The binder covers a surface of a Neisseria DUF3617 family protein made up of an exposed β-strand edge, hydrophobic side chains on nearby strands and part of a helix, with acidic residues scattered among them.

Target sequence: MFKYILPVLALLAAPLAQSFEVKAGSWQFAHRISWQERESKKTDYVEGAEEMCVSRTAAADYAKAQATELQADGCRIEDAQENGDAAAFRAICENRLTFRMNYQKLSDSRIRVRQVVANPNGSDYVVEGEMQHQNDGAGQCSD

Starting binder, a 74-residue miniprotein: QPNRKRRLEFRTSDGVTITIDIDPRKNEARVRVEKPGPASKVKYRFFFFFPPHWRALVIVLDPDNPEVEVELED

This is the structural model for those sequences.
Amino acid sequence: MFKYILPVLALLAAPLAQSFEVKAGSWQFAHRISWQERESKKTDYVEGAEEMCVSRTAAADYAKAQATELQADGCRIEDAQENGDAAAFRAICENRLTFRMNYQKLSDSRIRVRQVVANPNGSDYVVEGEMQHQNDGAGQCSD
Amino acid sequence: QPNRKRRLEFRTSDGVTITIDIDPRKNEARVRVEKPGPASKVKYRFFFFFPPHWRALVIVLDPDNPEVEVELED
């Protein structure tokens, strides 16, 4: 009597991981950082913009490239999940600093980003915004 | 992106503009604040990697103090 039939079909049906591929080059990240003030309980925010450079290597799998940079900065990556259109992971860094990253690819030139930064002395900082591709090579991008 | 220079520009809910220039290789952060001034005292903490450690850049804006307080915390 056999009860060991079949994991083979499940393996064949397993979804293949797809990379989070985007355009290389110069990007702008426009965002809002918000938090709740500890004493007043009121929400406050800043709005920001940052120019970013995405190398050809990073562009092949942008979410993985972001996780790899945080690893290089001494963080441990946990709970990484991705497909071609969405990615998420946590980065556990020194002194209880923690990042929870979420990316949604709207197109190869537009990424929605949400980042939660753990704050041991108050509410978390929530970063929400969009990255927009600006051009292919105006900035020099190195790995 | 370790060791890369970064420029960040923020606008507060009170309409104050804050520009932050980070040079991790020099262990430097430069902060510039433009008018109008803040409506109330406020403290910001931004986390950046200054190899080999993560540090908090602390910026205090105070309507009663024309000078901006800036500190890098370990």

All structures and binding outcomes are predicted from modelled interfaces, not measured. Each trial modifies the current lead, the best design so far, beginning with this one.

## Trial 1: Arg6

The edit Arg6 to Met removes a salt bridge between the binder's first strand and target Glu50. Following this edit, the complex shows severely impaired predicted binding. No reliable pose emerges, probably because neutral methionine cannot replace the charge pairing.

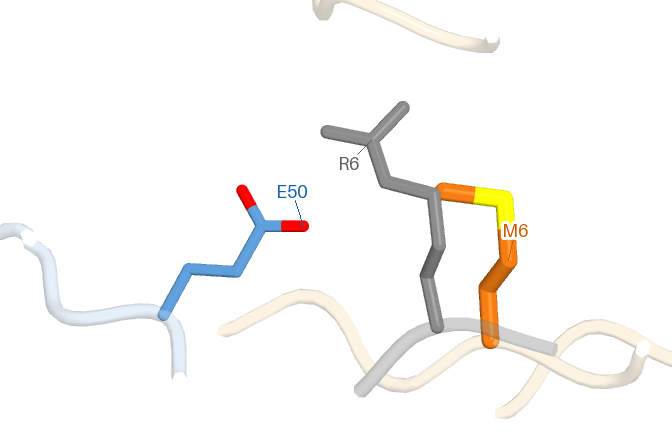
Binder Arg6 to Met on the earlier pose, with the old side chain gray, the new one orange and target Glu50 blue. Dashes in these pictures mark polar contacts in a single prediction; the text follows the consensus of the predictions, so the two can differ.

## Trial 2: Trp54

Trp54 to Ile replaces a fifth-strand residue lying against target Leu70, Asp73, Cys75, Glu94, Leu97 and Phe99. Relative to the current lead, the edit makes a much poorer predicted binder. Ile54 reaches target Cys93, Leu97 and Phe99, and binder Gln1 gains contact with target Asp143. Isoleucine seems too small to span the patch, and it loses tryptophan's hydrogen bond to the target Asp73 backbone.

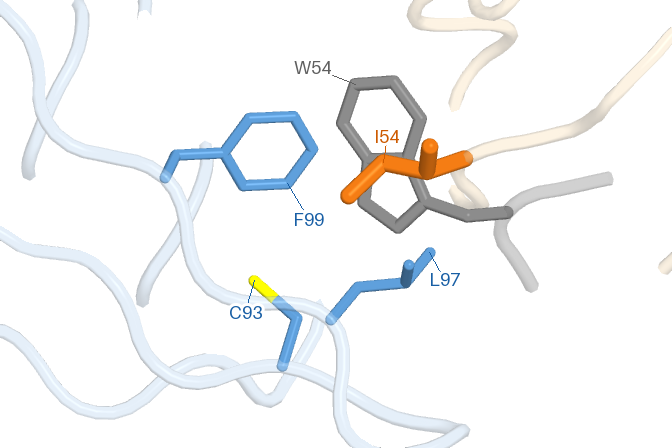
Binder Trp54 to Ile on the new pose, with target Cys93, Leu97 and Phe99.

## Trial 3: Arg45 and Trp54

Arg45 to Asn alters a fourth-strand residue that grazes target Asn119, Asn121 and Tyr125, while Trp54 to Arg removes the indole from its patch. Predicted affinity falls far below the current lead's. The binder cannot be placed with confidence. Charge in a largely hydrophobic site is a plausible cause, though either edit could contribute.

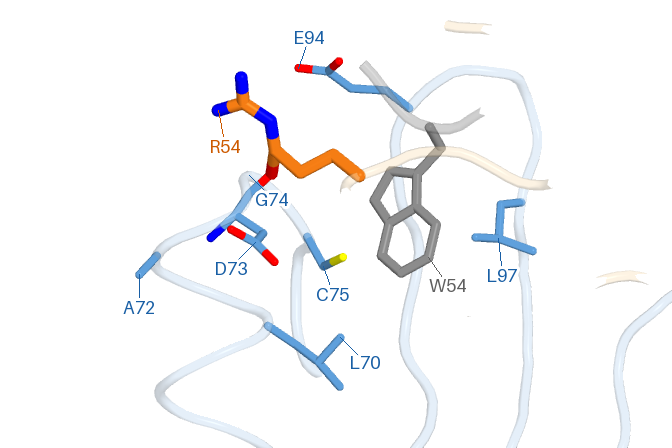
Binder Trp54 to Arg, with target residues including Leu70, Asp73, Glu94 and Leu97.

## Trial 4: Arg4 and Phe49

Arg4 to Met changes a loop residue that brushes target Cys53, and Phe49 to Ile replaces a fourth-strand ring resting on target Asp73. Following these edits, modelled binding is greatly impaired. Met4 has no stable contact and Ile49 still meets Asp73, so the contacts leave the size of the loss unexplained.

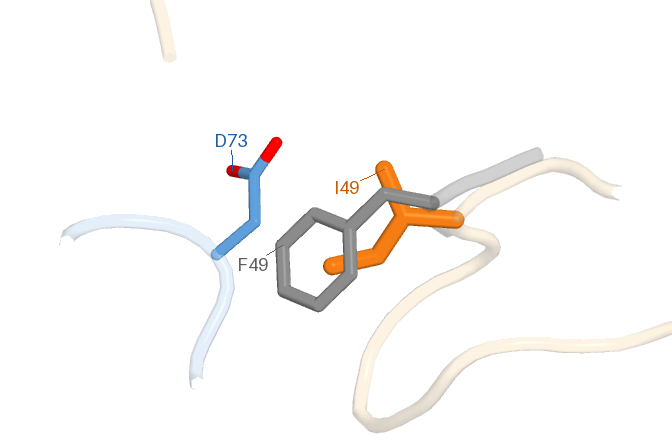
Binder Phe49 to Ile beside target Asp73.

## Trial 5: Ser13 and Trp54

Ser13 to Trp enlarges a loop residue hydrogen-bonded to target Asp44 and the Tyr45 backbone, alongside Trp54 to Arg at the hydrophobic patch. Against the current lead, the pair makes a far poorer predicted binder. No dependable pose results, perhaps because two separate anchors are disturbed together.

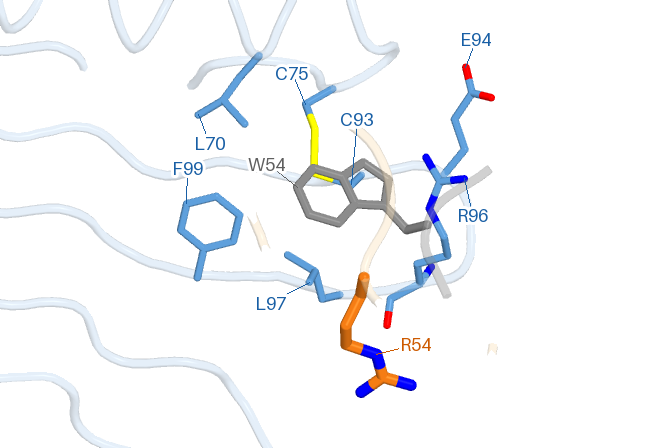
Binder Trp54 to Arg, with target residues including Leu70, Cys75, Leu97 and Phe99.

## Trial 6: Gln1 and Trp54

Gln1 to Tyr changes the N-terminal residue, which lightly touches target Cys53 and Glu69, and Trp54 to Met offers the hydrophobic patch a flexible side chain. Computed affinity is sharply diminished. The pose is uncertain. As with isoleucine, hydrophobicity alone may not replace the indole, although Tyr1 could share responsibility.

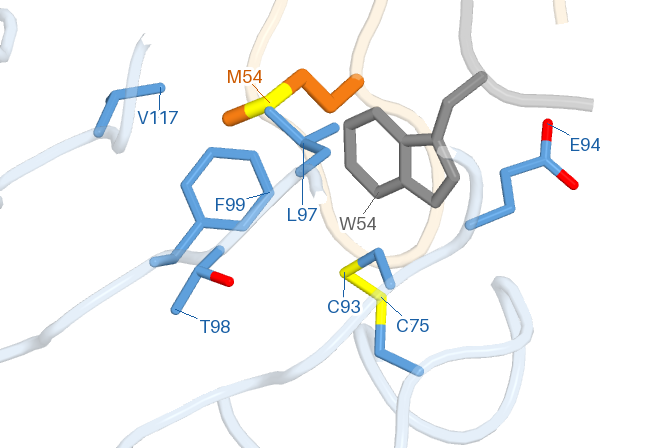
Binder Trp54 to Met on the earlier pose, with target residues including Cys75, Leu97 and Phe99.

## Trial 7: Phe10

Phe10 to Tyr adds a hydroxyl to a first-strand ring seated on target His31, Ile33, Val46 and Gly48. Following this edit, the complex shows improved predicted binding, and the variant becomes the current lead. Tyr10 keeps those contacts, adds target Glu47 and hydrogen-bonds to His31. The gain likely comes from adding a polar bond without sacrificing aromatic packing.

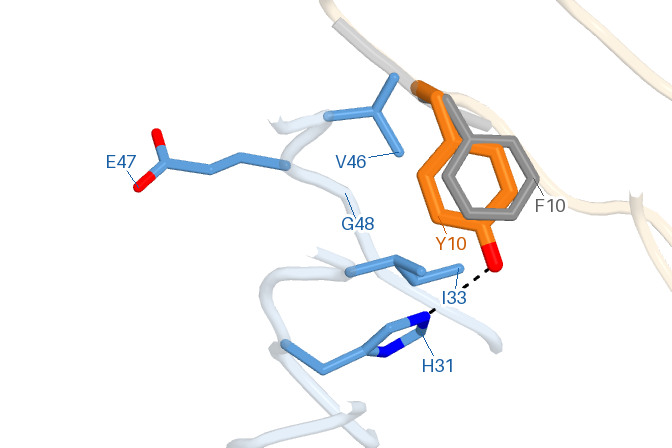
Binder Phe10 to Tyr, with target His31, Ile33, Val46, Glu47 and Gly48.

## Trial 8: Arg4 and Tyr44

Arg4 to Glu reverses a loop charge that now lacks a steady partner, and Tyr44 to Glu replaces a fourth-strand ring against target Trp35 and Val46. Relative to the current lead, the result is a much poorer predicted binder. Neither glutamate holds a target contact, and the pose shifts, rearranging the fourth strand's contacts. Lost ring packing and added negative charge near an acidic surface may both contribute.

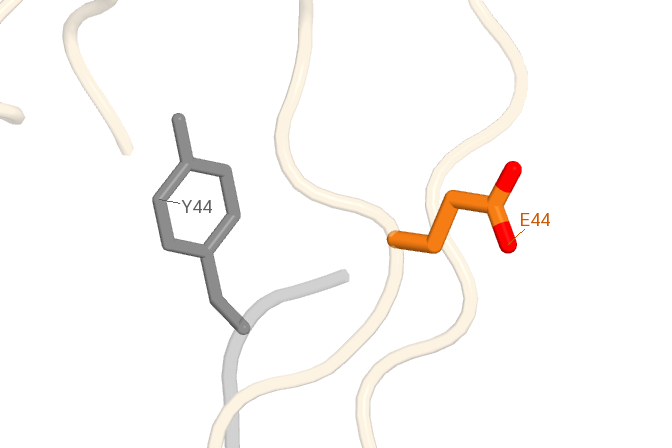
Binder Tyr44 to Glu, with the old binder overlaid on the new pose.

## Trial 9: Phe49

Phe49 to Ile, now alone, removes the ring lying on target Asp73. Predicted affinity drops steeply versus the current lead. Ile49 has no lasting contact, the pose moves, and binder His53 loses its packing against target Glu94. The flat ring may help seat this region in a way branched isoleucine cannot.

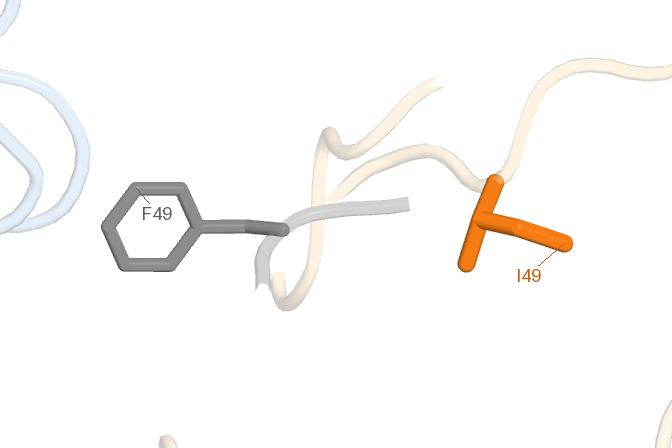
Binder Phe49 to Ile, with the old binder overlaid on the new pose.

## Trial 10: Val58

Val58 to Ile slightly enlarges a fifth-strand residue with no stable target contact. Following this edit, predicted binding is severely impaired. Ile58 makes no stable contact either, so the interface offers no explanation.

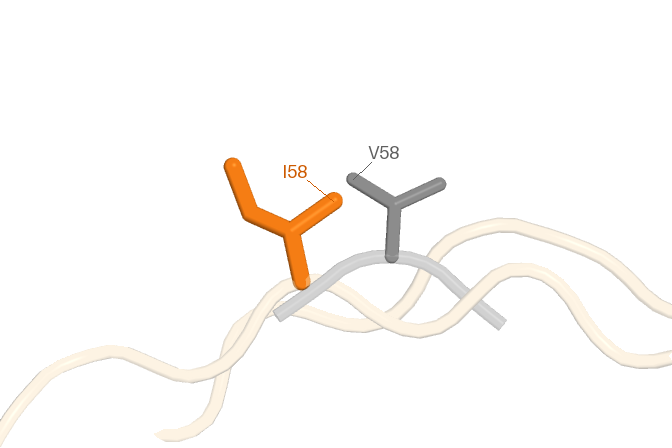
Binder Val58 to Ile, with no target residue close enough to draw.

## Trial 11: Glu9 and Arg11

Glu9 to Arg and Arg11 to Val change first-strand residues whose backbones pair with target Ala49 and Glu47, respectively. Together they make a roughly equivalent predicted binder, and the current lead stays. Val11 keeps its backbone bond, while Arg9 only skims target Glu47 to Ala49. Reliance on backbone contacts may explain the tolerance.

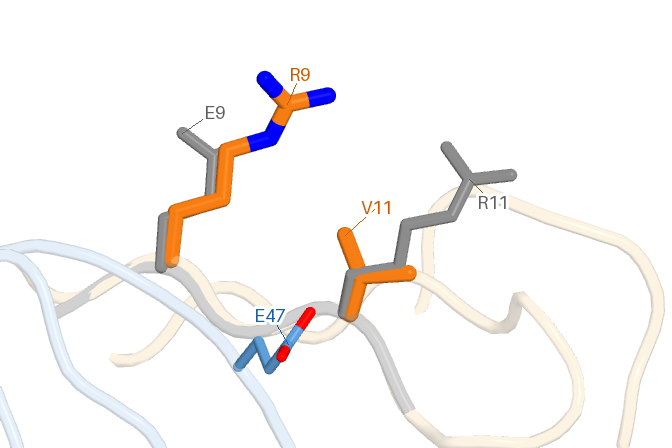
Binder Glu9 to Arg and Arg11 to Val, with target Glu47.

## Trial 12: Arg6 and Tyr44

Arg6 to Asn removes the charge paired with target Glu50, and Tyr44 to Lys removes the ring on target Trp35 and Val46. Expected affinity is greatly diminished. Asn6 finds no steady partner, Lys44 forms a salt bridge with target Asp44, and the pose shifts. The new bridge apparently cannot offset the lost interactions.

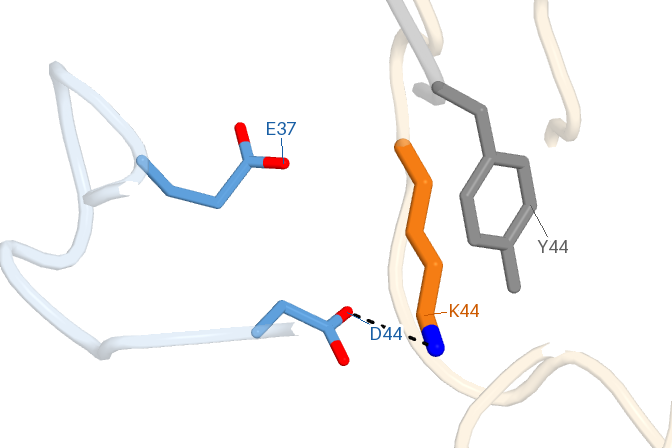
Binder Tyr44 to Lys on the new pose, with target Glu37 and Asp44.

## Trial 13: Gln1 and Arg11

Gln1 to Asn shortens the residue grazing target Cys53 and Glu69, and Arg11 to Lys conserves charge where the backbone pairs with target Glu47. Following these edits, modelled binding is essentially unchanged, and neither is carried forward. Asn1 hydrogen-bonds to Glu69 and Lys11 keeps the pairing, so their effects may be small or may cancel.

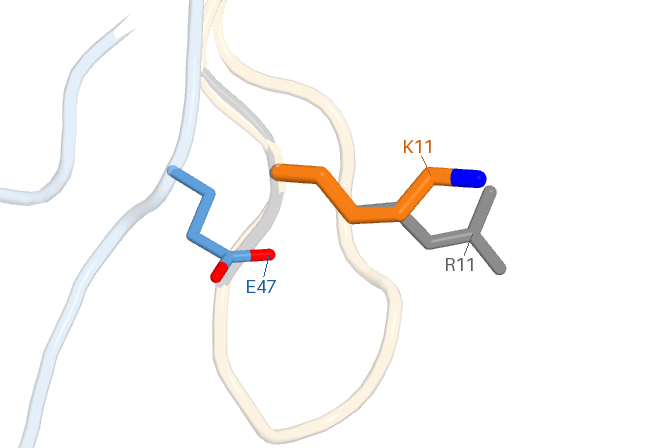
Binder Arg11 to Lys beside target Glu47.

## Trial 14: Arg11

Arg11 to Lys is next made alone, opposite target Glu47. Relative to the current lead, it makes a far poorer predicted binder. The backbone bond persists, but binder Phe46, His53 and Trp54 lose packing against target Ile33, Glu94 and Asp73, respectively. Asn1 may have compensated in the previous trial, though the local contacts do not explain these losses.

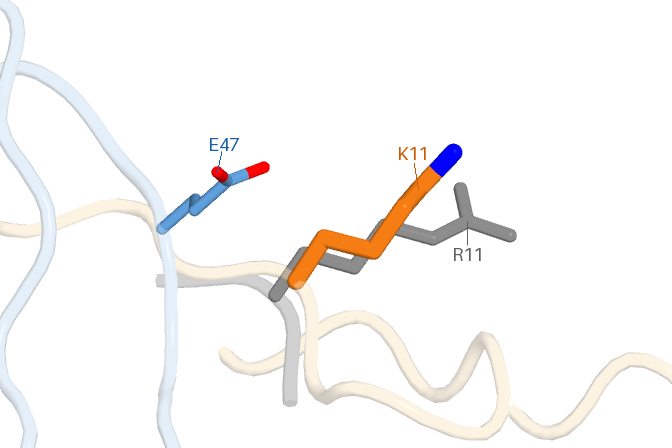
Binder Arg11 to Lys as a single edit, with target Glu47.

## Trial 15: Arg4 and Pro52

Arg4 to Leu and Pro52 to Leu change loop residues without stable target contacts. Predicted affinity is diminished versus the current lead. Leu4 gains no steady partner, and Leu52 merely brushes target Glu94. Losing proline's rigidity or arginine's charge might be responsible.

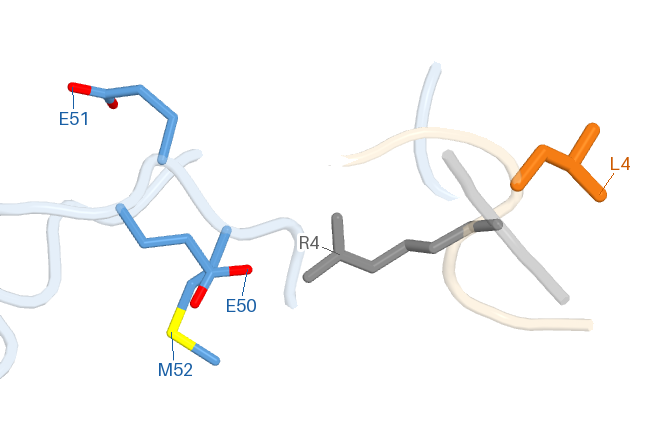
Binder Arg4 to Leu, with target Glu50, Glu51 and Met52.

## Trial 16: Glu9 and Arg11

Glu9 to Asn and Arg11 to Leu neutralize the residues paired with target Ala49 and Glu47. Following these edits, the complex shows improved predicted binding, and both enter the current lead. The same backbone bonds remain, so the contacts do not explain the gain, and neither edit can be credited alone.

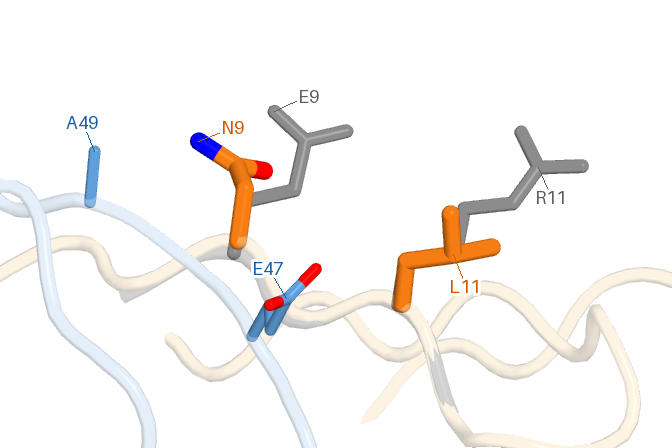
Binder Glu9 to Asn and Arg11 to Leu, with target Glu47 and Ala49.

## Trial 17: Arg45

Arg45 to Glu reverses the charge of a fourth-strand residue now resting on target Tyr125. Relative to the current lead, the edit makes a much poorer predicted binder. No trustworthy pose is found. Arginine's long, cationic side chain probably suits the aromatic ring better than a shorter acidic one.

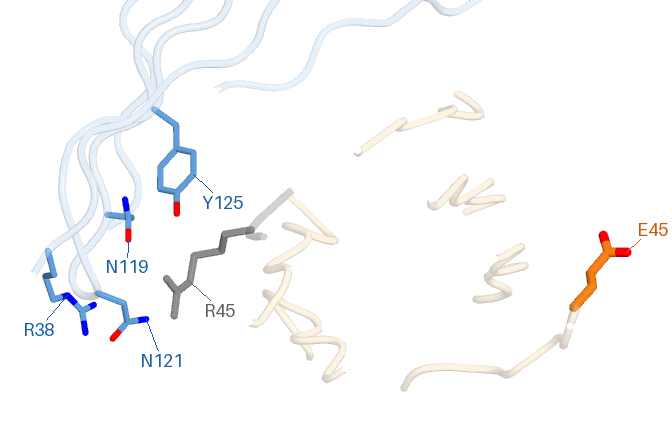
Binder Arg45 to Glu on the earlier pose, with target Arg38, Asn119, Asn121 and Tyr125.

## What the predictions favor

The best design carries Glu9 to Asn, Phe10 to Tyr and Arg11 to Leu. Its interface is confidently modelled, and it is predicted to bind better than the starting design.

Final sequence: QPNRKRRLNYLTSDGVTITIDIDPRKNEARVRVEKPGPASKVKYRFFFFFPPHWRALVIVLDPDNPEVEVELED

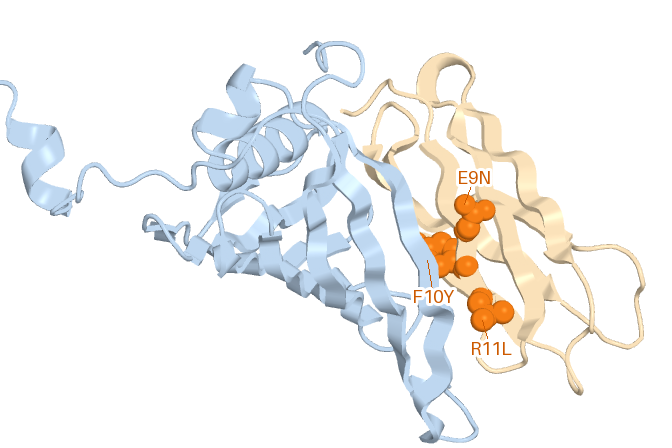
The final complex, with the target pale blue, the binder pale orange and the changed side chains as orange spheres.

The predictions favor a binder strand paired along target Tyr45 to Ala49, with Tyr10 packing on the sheet and hydrogen-bonding to target His31. Arg6 supplies a positive partner for target Glu50 at one end. Ser13 bonds to target Asp44 at the other, though it is never edited alone. Binder positions 9 and 11 bond through their backbones, and neutral Asn with Leu is the best pair tried.

Beyond that strand, the models prefer aromatic binder residues: Trp54 against target Leu70, Asp73 and Phe99, Phe49 against target Asp73, and probably Tyr44 against target Trp35 and Val46. They also favor Arg45 beside target Tyr125. They disfavor replacing these rings with aliphatic or charged side chains, and removing the positive charge at binder position 6 or 45. Even conservative edits, such as Val58 to Ile or Arg11 to Lys alone, can carry a large predicted cost.